The target is the NTP pyrophosphohydrolase MazG putative catalytic core domain-containing protein.

Target sequence: MTKGLEMSKNIYTEADAQRMETDVNACIEKIHEMNAAAGWWNDLQTGMPIERNVGELLCLVHSEISEAMEGHRKNLKDDKLPHRRMIEVELADAVIRIFDMAGGLGLDVGGAMAEKLAYNQMREDHKVENRRKEDGKKY

Starting binder sequence: SKEELIELYEEVAELYKGQGLPTAKTFAENLELKYEYFRENPDSEGAFGSFKRFVKRALKLFKLTYGA

Co-folded model of the target and the binder:
Amino acid sequence: MTKGLEMSKNIYTEADAQRMETDVNACIEKIHEMNAAAGWWNDLQTGMPIERNVGELLCLVHSEISEAMEGHRKNLKDDKLPHRRMIEVELADAVIRIFDMAGGLGLDVGGAMAEKLAYNQMREDHKVENRRKEDGKKY
Amino acid sequence: SKEELIELYEEVAELYKGQGLPTAKTFAENLELKYEYFRENPDSEGAFGSFKRFVKRALKLFKLTYGA
Repeated sequence: MTKGLEMSKNIYTEADAQRMETDVNACIEKIHEMNAAAGWWNDLQTGMPIERNVGELLCLVHSEISEAMEGHRKNLKDDKLPHRRMIEVELADAVIRIFDMAGGLGLDVGGAMAEKLAYNQMREDHKVENRRKEDGKKY
Repeated sequence: SKEELIELYEEVAELYKGQGLPTAKTFAENLELKYEYFRENPDSEGAFGSFKRFVKRALKLFKLTYGA
């Protein structure tokens, strides 16, 4: 394989996008299966499905991000998984909550992520040349 | 086939609509948006594949969330 062929390769192809969608949605399904089996989507007394408060679910994600910030600020290890930094575990907890919510609310997050990454790659405000301009996006 | 996929969509959409909870009805509306895009792009293999994957996932999620 020549260097020229490697250097010209697009880092986010249409096949990559489909794989991204499929893999993320598979993780969502597994995580939601586990949480549903644990009863988080059912009434504990009747076993019947329940409606969950979306604002509360979103706030719980924020709480995990806040814990990640605290762990980073104090350079802490996780209490339950002490071989990992706290920020690593709290970010994982936030993702687990987001993915369970996507499964329970029927949100195609894997599809949206794949599409948004393709869109972001093509946006003028994400290209390095445009970001270097005075009015360019720095973050 | 496209006909078989449309039949599956109709079955899954009715499951969500019949469930009763507001979130299930919202999911049915999201399914309809995906269906509309698929129908508007009849020659797109990508639209067909995307819709097929979503409908099959919706059926699985219905069973996981509301099945007993």

All structures and outcomes here are computed predictions, and none has been confirmed by experiment.

## Trial 1: L64K

Is binding lost with L64K?

Prediction: Yes, binding declines relative to the starting design, which is the first parent. Leu64, in the binder's third helix, trades a hydrophobic side chain for a positive one. Neither design has a reliable placement on the target, so contacts cannot explain the decline.

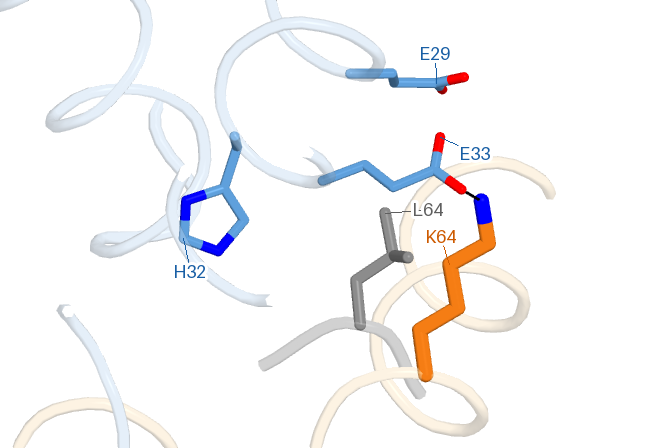
L64K with target Glu29, His32 and Glu33, showing the old side chain in gray, the new one in orange and target residues in blue. The close-ups each come from a single predicted structure, whose polar contacts are dashed; some don't hold up in repeat predictions, and the text doesn't count them.

## Trial 2: F27W

Is binding gained or reduced with F27W?

Prediction: Reduced. Phe27, in the binder's second helix, becomes a larger aromatic residue. The pose remains uncertain, leaving the cause open.

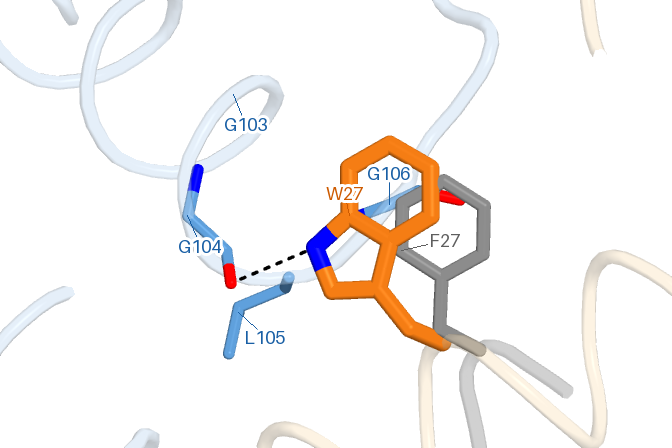
F27W with target Gly103, Gly104, Leu105 and Gly106.

## Trial 3: P22K/R57Q

Would P22K/R57Q hurt the binder's grip on the target?

Prediction: Yes, it would weaken binding. The binder swaps a rigid proline for lysine at the start of helix 2 and loses a positive charge in helix 3. There is no dependable pose to interpret.

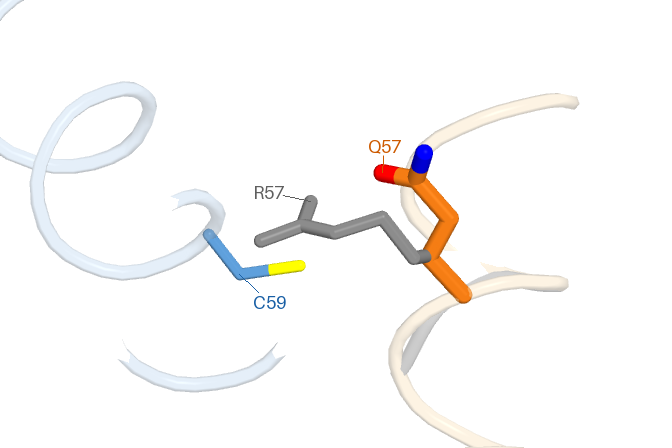
R57Q with target Cys59, the parent overlaid on the new pose.

## Trial 4: P22T

What does P22T do to binding?

Prediction: Decline. Proline often suits the start of a helix, so threonine may serve the binder's fold less well, but no trustworthy contacts support that inference.

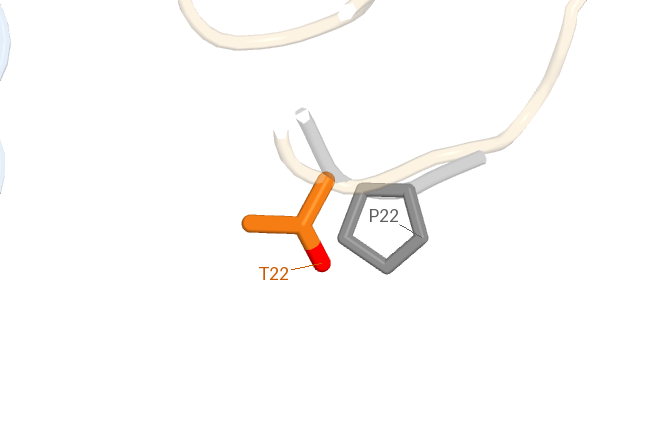
P22T, the parent overlaid on the new pose, with no target residue near enough to draw.

## Trial 5: F27V/L61N

Is F27V/L61N a gain, a loss or neutral for binding?

Prediction: Neutral. The binder's Val27 grazes target Leu105 and Gly106, while its Asn61, in helix 3, grazes target Gly103. These faint contacts bring no clear advantage, and the starting design remains the parent.

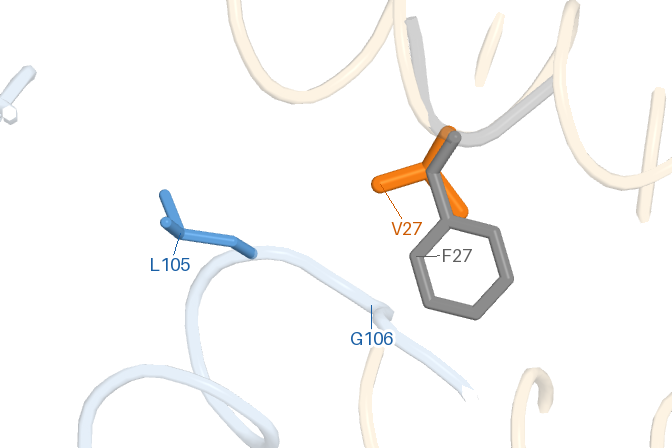
F27V with target Leu105 and Gly106.

## Trial 6: Y37K/G46Y

Is binding lost with Y37K/G46Y?

Prediction: No, it is gained, by a large margin. Where the parent has no settled pose, Tyr46 in binder helix 3 now lies against target Gln18 and Glu21, hydrogen bonding to Glu21 and the Gln18 backbone. Lys37, in binder helix 2, only brushes target Glu115.

Tyrosine offers a ring and a hydroxyl that glycine lacks and plausibly anchors the binder, though the paired substitutions cannot be credited separately. Both carry forward into the new parent.

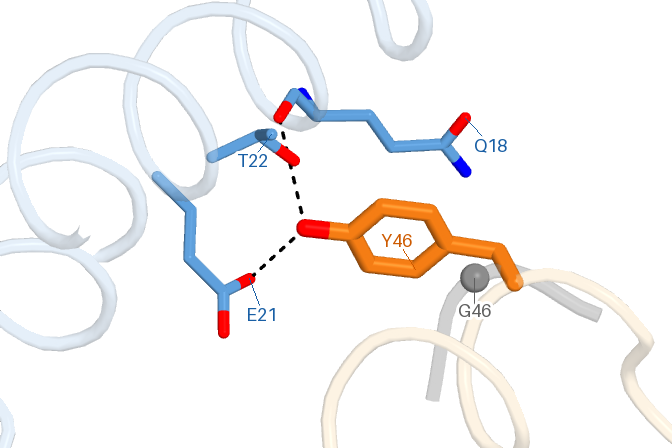
G46Y with target Gln18, Glu21 and Thr22, the previous parent overlaid on the new pose.

## Trial 7: L61N

Is binding gained or reduced with L61N?

Prediction: Gained. Binder Leu61 rests against target His32, and asparagine keeps that contact while adding a hydrogen bond, which suggests that this histidine favors a polar partner. Binder Phe54 also reaches target Leu107, and binder Arg57 hydrogen bonds to that residue's backbone, although binder Leu64 leaves target Ala37. L61N joins the parent.

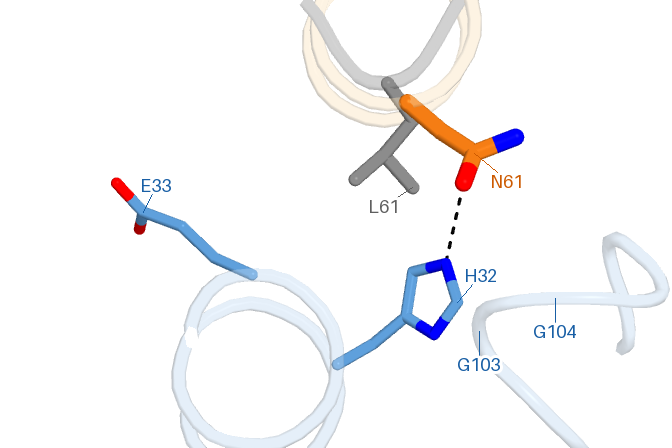
L61N with target His32, Glu33, Gly103 and Gly104.

## Trial 8: K37H/Y46T

Would K37H/Y46T hurt the binder's hold on the target?

Prediction: Yes, it would weaken binding greatly. Neither new residue keeps a steady contact, so the hold on target Gln18 and Glu21 from position 46 disappears, as does the light touch on Glu115. Binder Lys34 loses its salt bridge to target Glu21, while binder Arg53 gains one. Threonine is probably too short to replace tyrosine, but K37H may contribute.

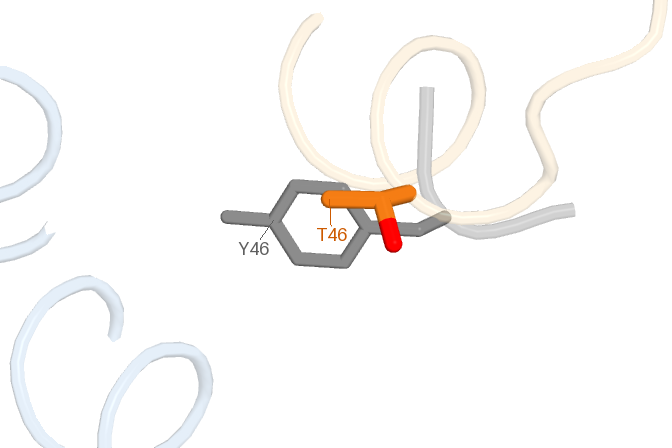
Y46T, the parent overlaid on the new pose, with no target residue near enough to draw.

## Trial 9: L21F/Y66A

Which word describes the binding consequence of L21F/Y66A?

Prediction: Decline, and a steep one. In the parent, loop residue Leu21 and Tyr66 of helix 3 both lean on target Pro49. In the variant, Phe21 keeps only the contact with target Glu51, and Ala66 has no steady partner. Binder Thr23 also loses its hydrogen bonds to Glu51. Uncovering the nonpolar proline ring may be costly, though either substitution could be responsible.

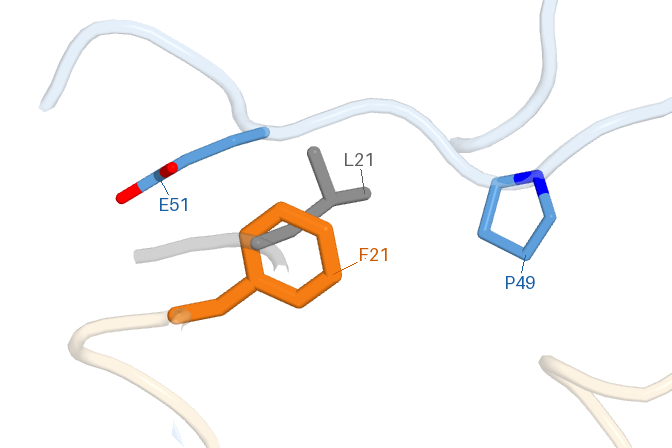
L21F with target Pro49 and Glu51.

## Trial 10: F27V

Does F27V count as a gain, a loss or neutral for binding?

Prediction: A large loss. Binder Phe27 covers target Gly104, Leu105 and Gly106, whereas valine scarcely reaches Leu105 and Gly106. Glycines leave backbone exposed, a surface that suits a flat ring. Hydrogen bonds from binder Tyr46 to target Gln18 and from binder Asn61 to target His32 also vanish, suggesting that the ring helps seat the wider interface. The neutral result in trial 5 involves an additional substitution and a parent with no settled pose to lose.

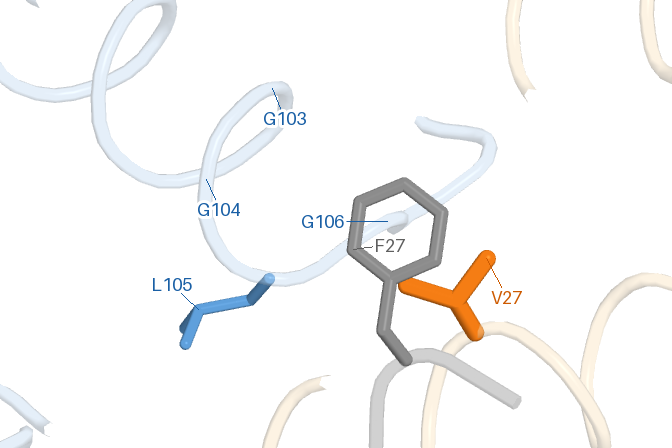
F27V with target Gly103, Gly104, Leu105 and Gly106.

## Trial 11: A58N

Is binding lost with A58N?

Prediction: Yes, binding declines sharply. Ala58, in binder helix 3, has no steady target contact, and asparagine only skims target Gly106. Despite some new contacts elsewhere, binder Leu21 leaves target Pro49 and Glu51, and binder Phe54 leaves target Leu107. A larger, polar side chain here may disturb how the helices sit.

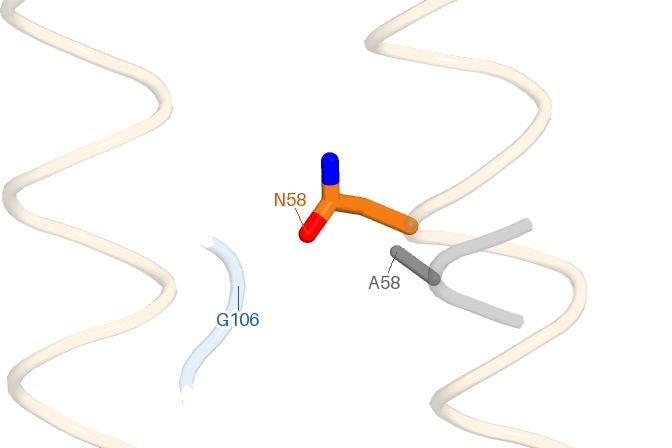
A58N with target Gly106.

## Trial 12: F54E

Is binding gained or reduced with F54E?

Prediction: Greatly reduced. Phe54, in binder helix 3, lies across target Gly106, Leu107 and Asp108. Glutamate gives up that packing and brings a negative charge near Asp108, while binder Arg57 loses its hydrogen bond to the Leu107 backbone. Lost packing and charge repulsion probably both matter.

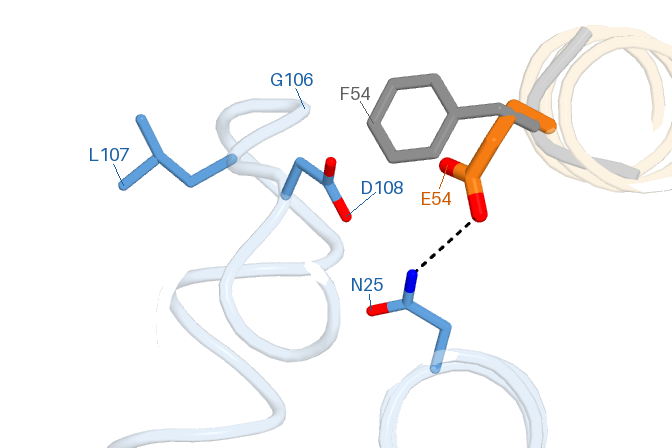
F54E with target Asn25, Gly106, Leu107 and Asp108.

## Trial 13: L64F

Would L64F hurt the binder's grip?

Prediction: Yes, it would weaken binding. Binder Leu64 fits against Glu33 and Ala36 on a target helix, but phenylalanine meets only Glu33. The rigid ring seems a poorer fit. Since lysine also does worse in trial 1, this position may favor a moderately sized aliphatic side chain.

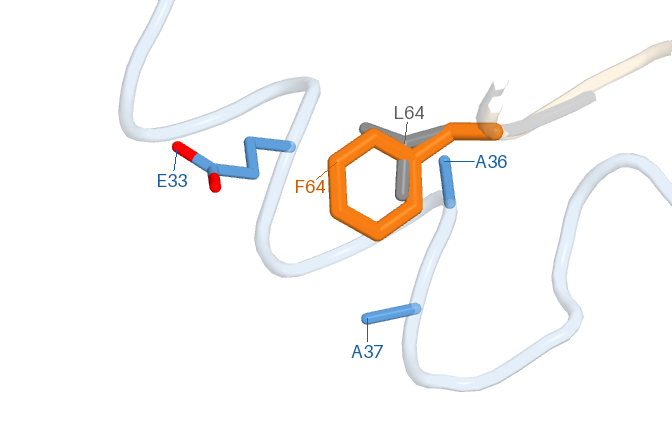
L64F with target Glu33, Ala36 and Ala37.

## Trial 14: N30Y/R53A

What is the effect of N30Y/R53A on binding?

Prediction: Decline, by a wide margin. Asn30, in binder helix 2, touches target Gly106 and hydrogen bonds to the Leu105 backbone. Arg53, in binder helix 3, hydrogen bonds to target Thr22. With both replaced, the binder can no longer be placed reliably. Added bulk or lost hydrogen bonds could be the cause, and the trial cannot separate them.

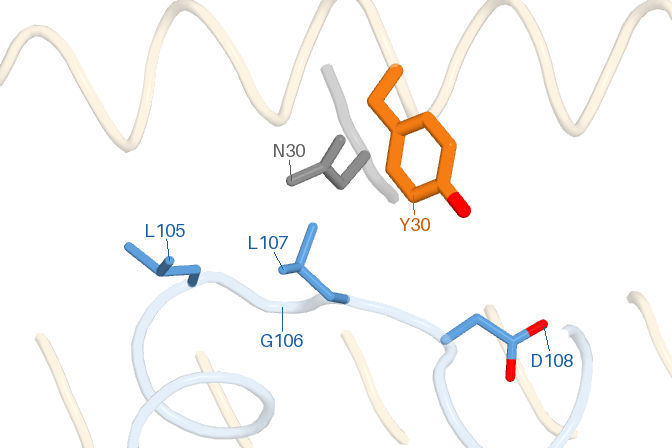
N30Y with target Leu105, Gly106, Leu107 and Asp108.

## Trial 15: K34H

For binding, is K34H a gain, a loss or neutral?

Prediction: A large loss. Lys34, in binder helix 2, forms salt bridges with target Glu21 and Asp108. Histidine still touches Asp108 but bridges neither, presumably because it is shorter and mostly uncharged. Binder Lys37 picks up a salt bridge to Asp108, which apparently does not compensate.

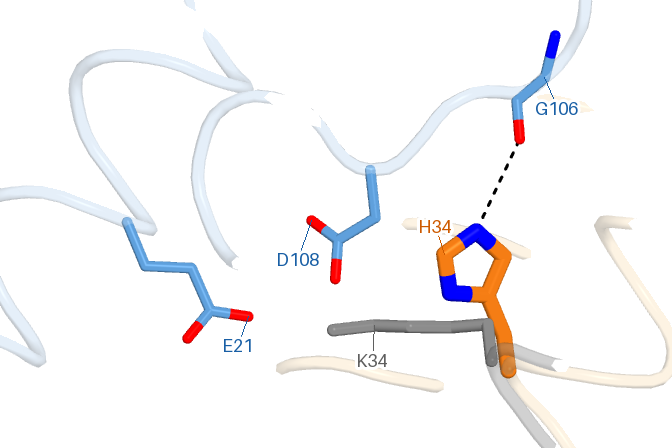
K34H with target Glu21, Gly106 and Asp108.

## Trial 16: P22Y/N61S

Is binding lost with P22Y/N61S?

Prediction: No, it is roughly preserved. Binder Ser61 keeps the hydrogen bond to target His32, though not asparagine's packing. Binder Tyr22 replaces proline's packing against target Glu51 with a hydrogen bond from its own backbone. New contacts link binder Thr23 to target Arg52 and binder Thr65 to target Trp41. The substitutions may each be tolerated or may offset one another, and neither carries forward.

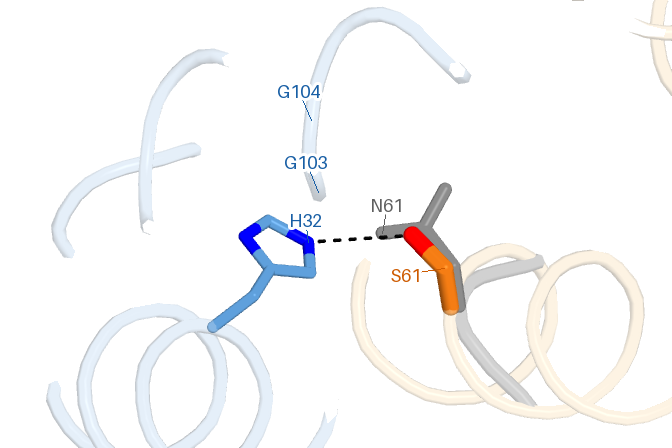
N61S with target His32, Gly103 and Gly104.

## Trial 17: T23E/Y46L

Is binding gained or reduced with T23E/Y46L?

Prediction: Strongly reduced. Thr23, in binder helix 2, hydrogen bonds to target Glu51 through both backbone and side chain. Glutamate instead touches target Glu51, Arg52 and Leu105 and bonds to the Arg52 backbone. Binder Leu46 meets target Glu14 and Gln18 but lacks tyrosine's hydrogen bonds to Gln18 and Glu21. Each substitution removes a hydroxyl that pairs with a target glutamate, so either could explain the loss.

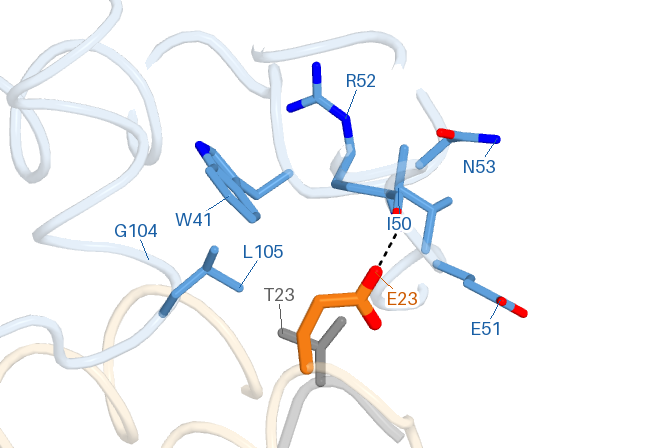
T23E with target Trp41, Ile50, Glu51, Arg52, Asn53, Gly104 and Leu105.

## The resulting design

The best design in the series is Y37K/G46Y/L61N, from trial 7. It has a confidently modelled interface and is predicted to bind far better than the start.

Final sequence: SKEELIELYEEVAELYKGQGLPTAKTFAENLELKYEKFRENPDSEYAFGSFKRFVKRALKNFKLTYGA

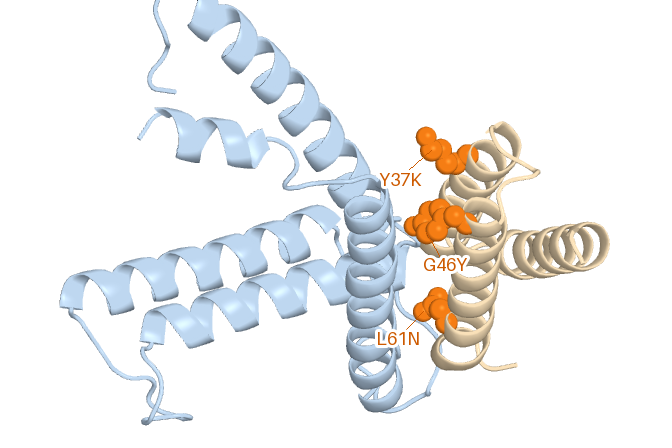
The whole final complex, with the target in pale blue, the binder in pale orange and side chains that differ from the start as orange spheres.

## What this target wants from a binder

The predictions favor aromatic cover over the target's Gly104 to Asp108 stretch, supplied by binder Phe27 and Phe54, and a long positive side chain, binder Lys34, between target Glu21 and Asp108. Single substitutions support each of these. They also favor a small residue at binder position 58, leucine at 64, and a hydrogen bonding partner for target His32 at 61, where asparagine serves and serine may too.

Paired substitutions give less direct support for binder Tyr46 against target Gln18 and Glu21, binder Thr23 beside target Glu51, and binder Leu21 and Tyr66 around target Pro49. The same holds for the hydrogen bonds of binder Asn30 and Arg53. Binder Lys60 forms modelled salt bridges with target Glu29 and Glu33, but is never varied.

The predictions disfavor placing a negative charge beside target Asp108, shrinking the binder's aromatic contacts, or removing the charges and hydroxyls that meet the target's acidic residues. Extra bulk is no remedy in itself: tryptophan at binder position 27, asparagine at 58 and phenylalanine at 64 all weaken predicted binding.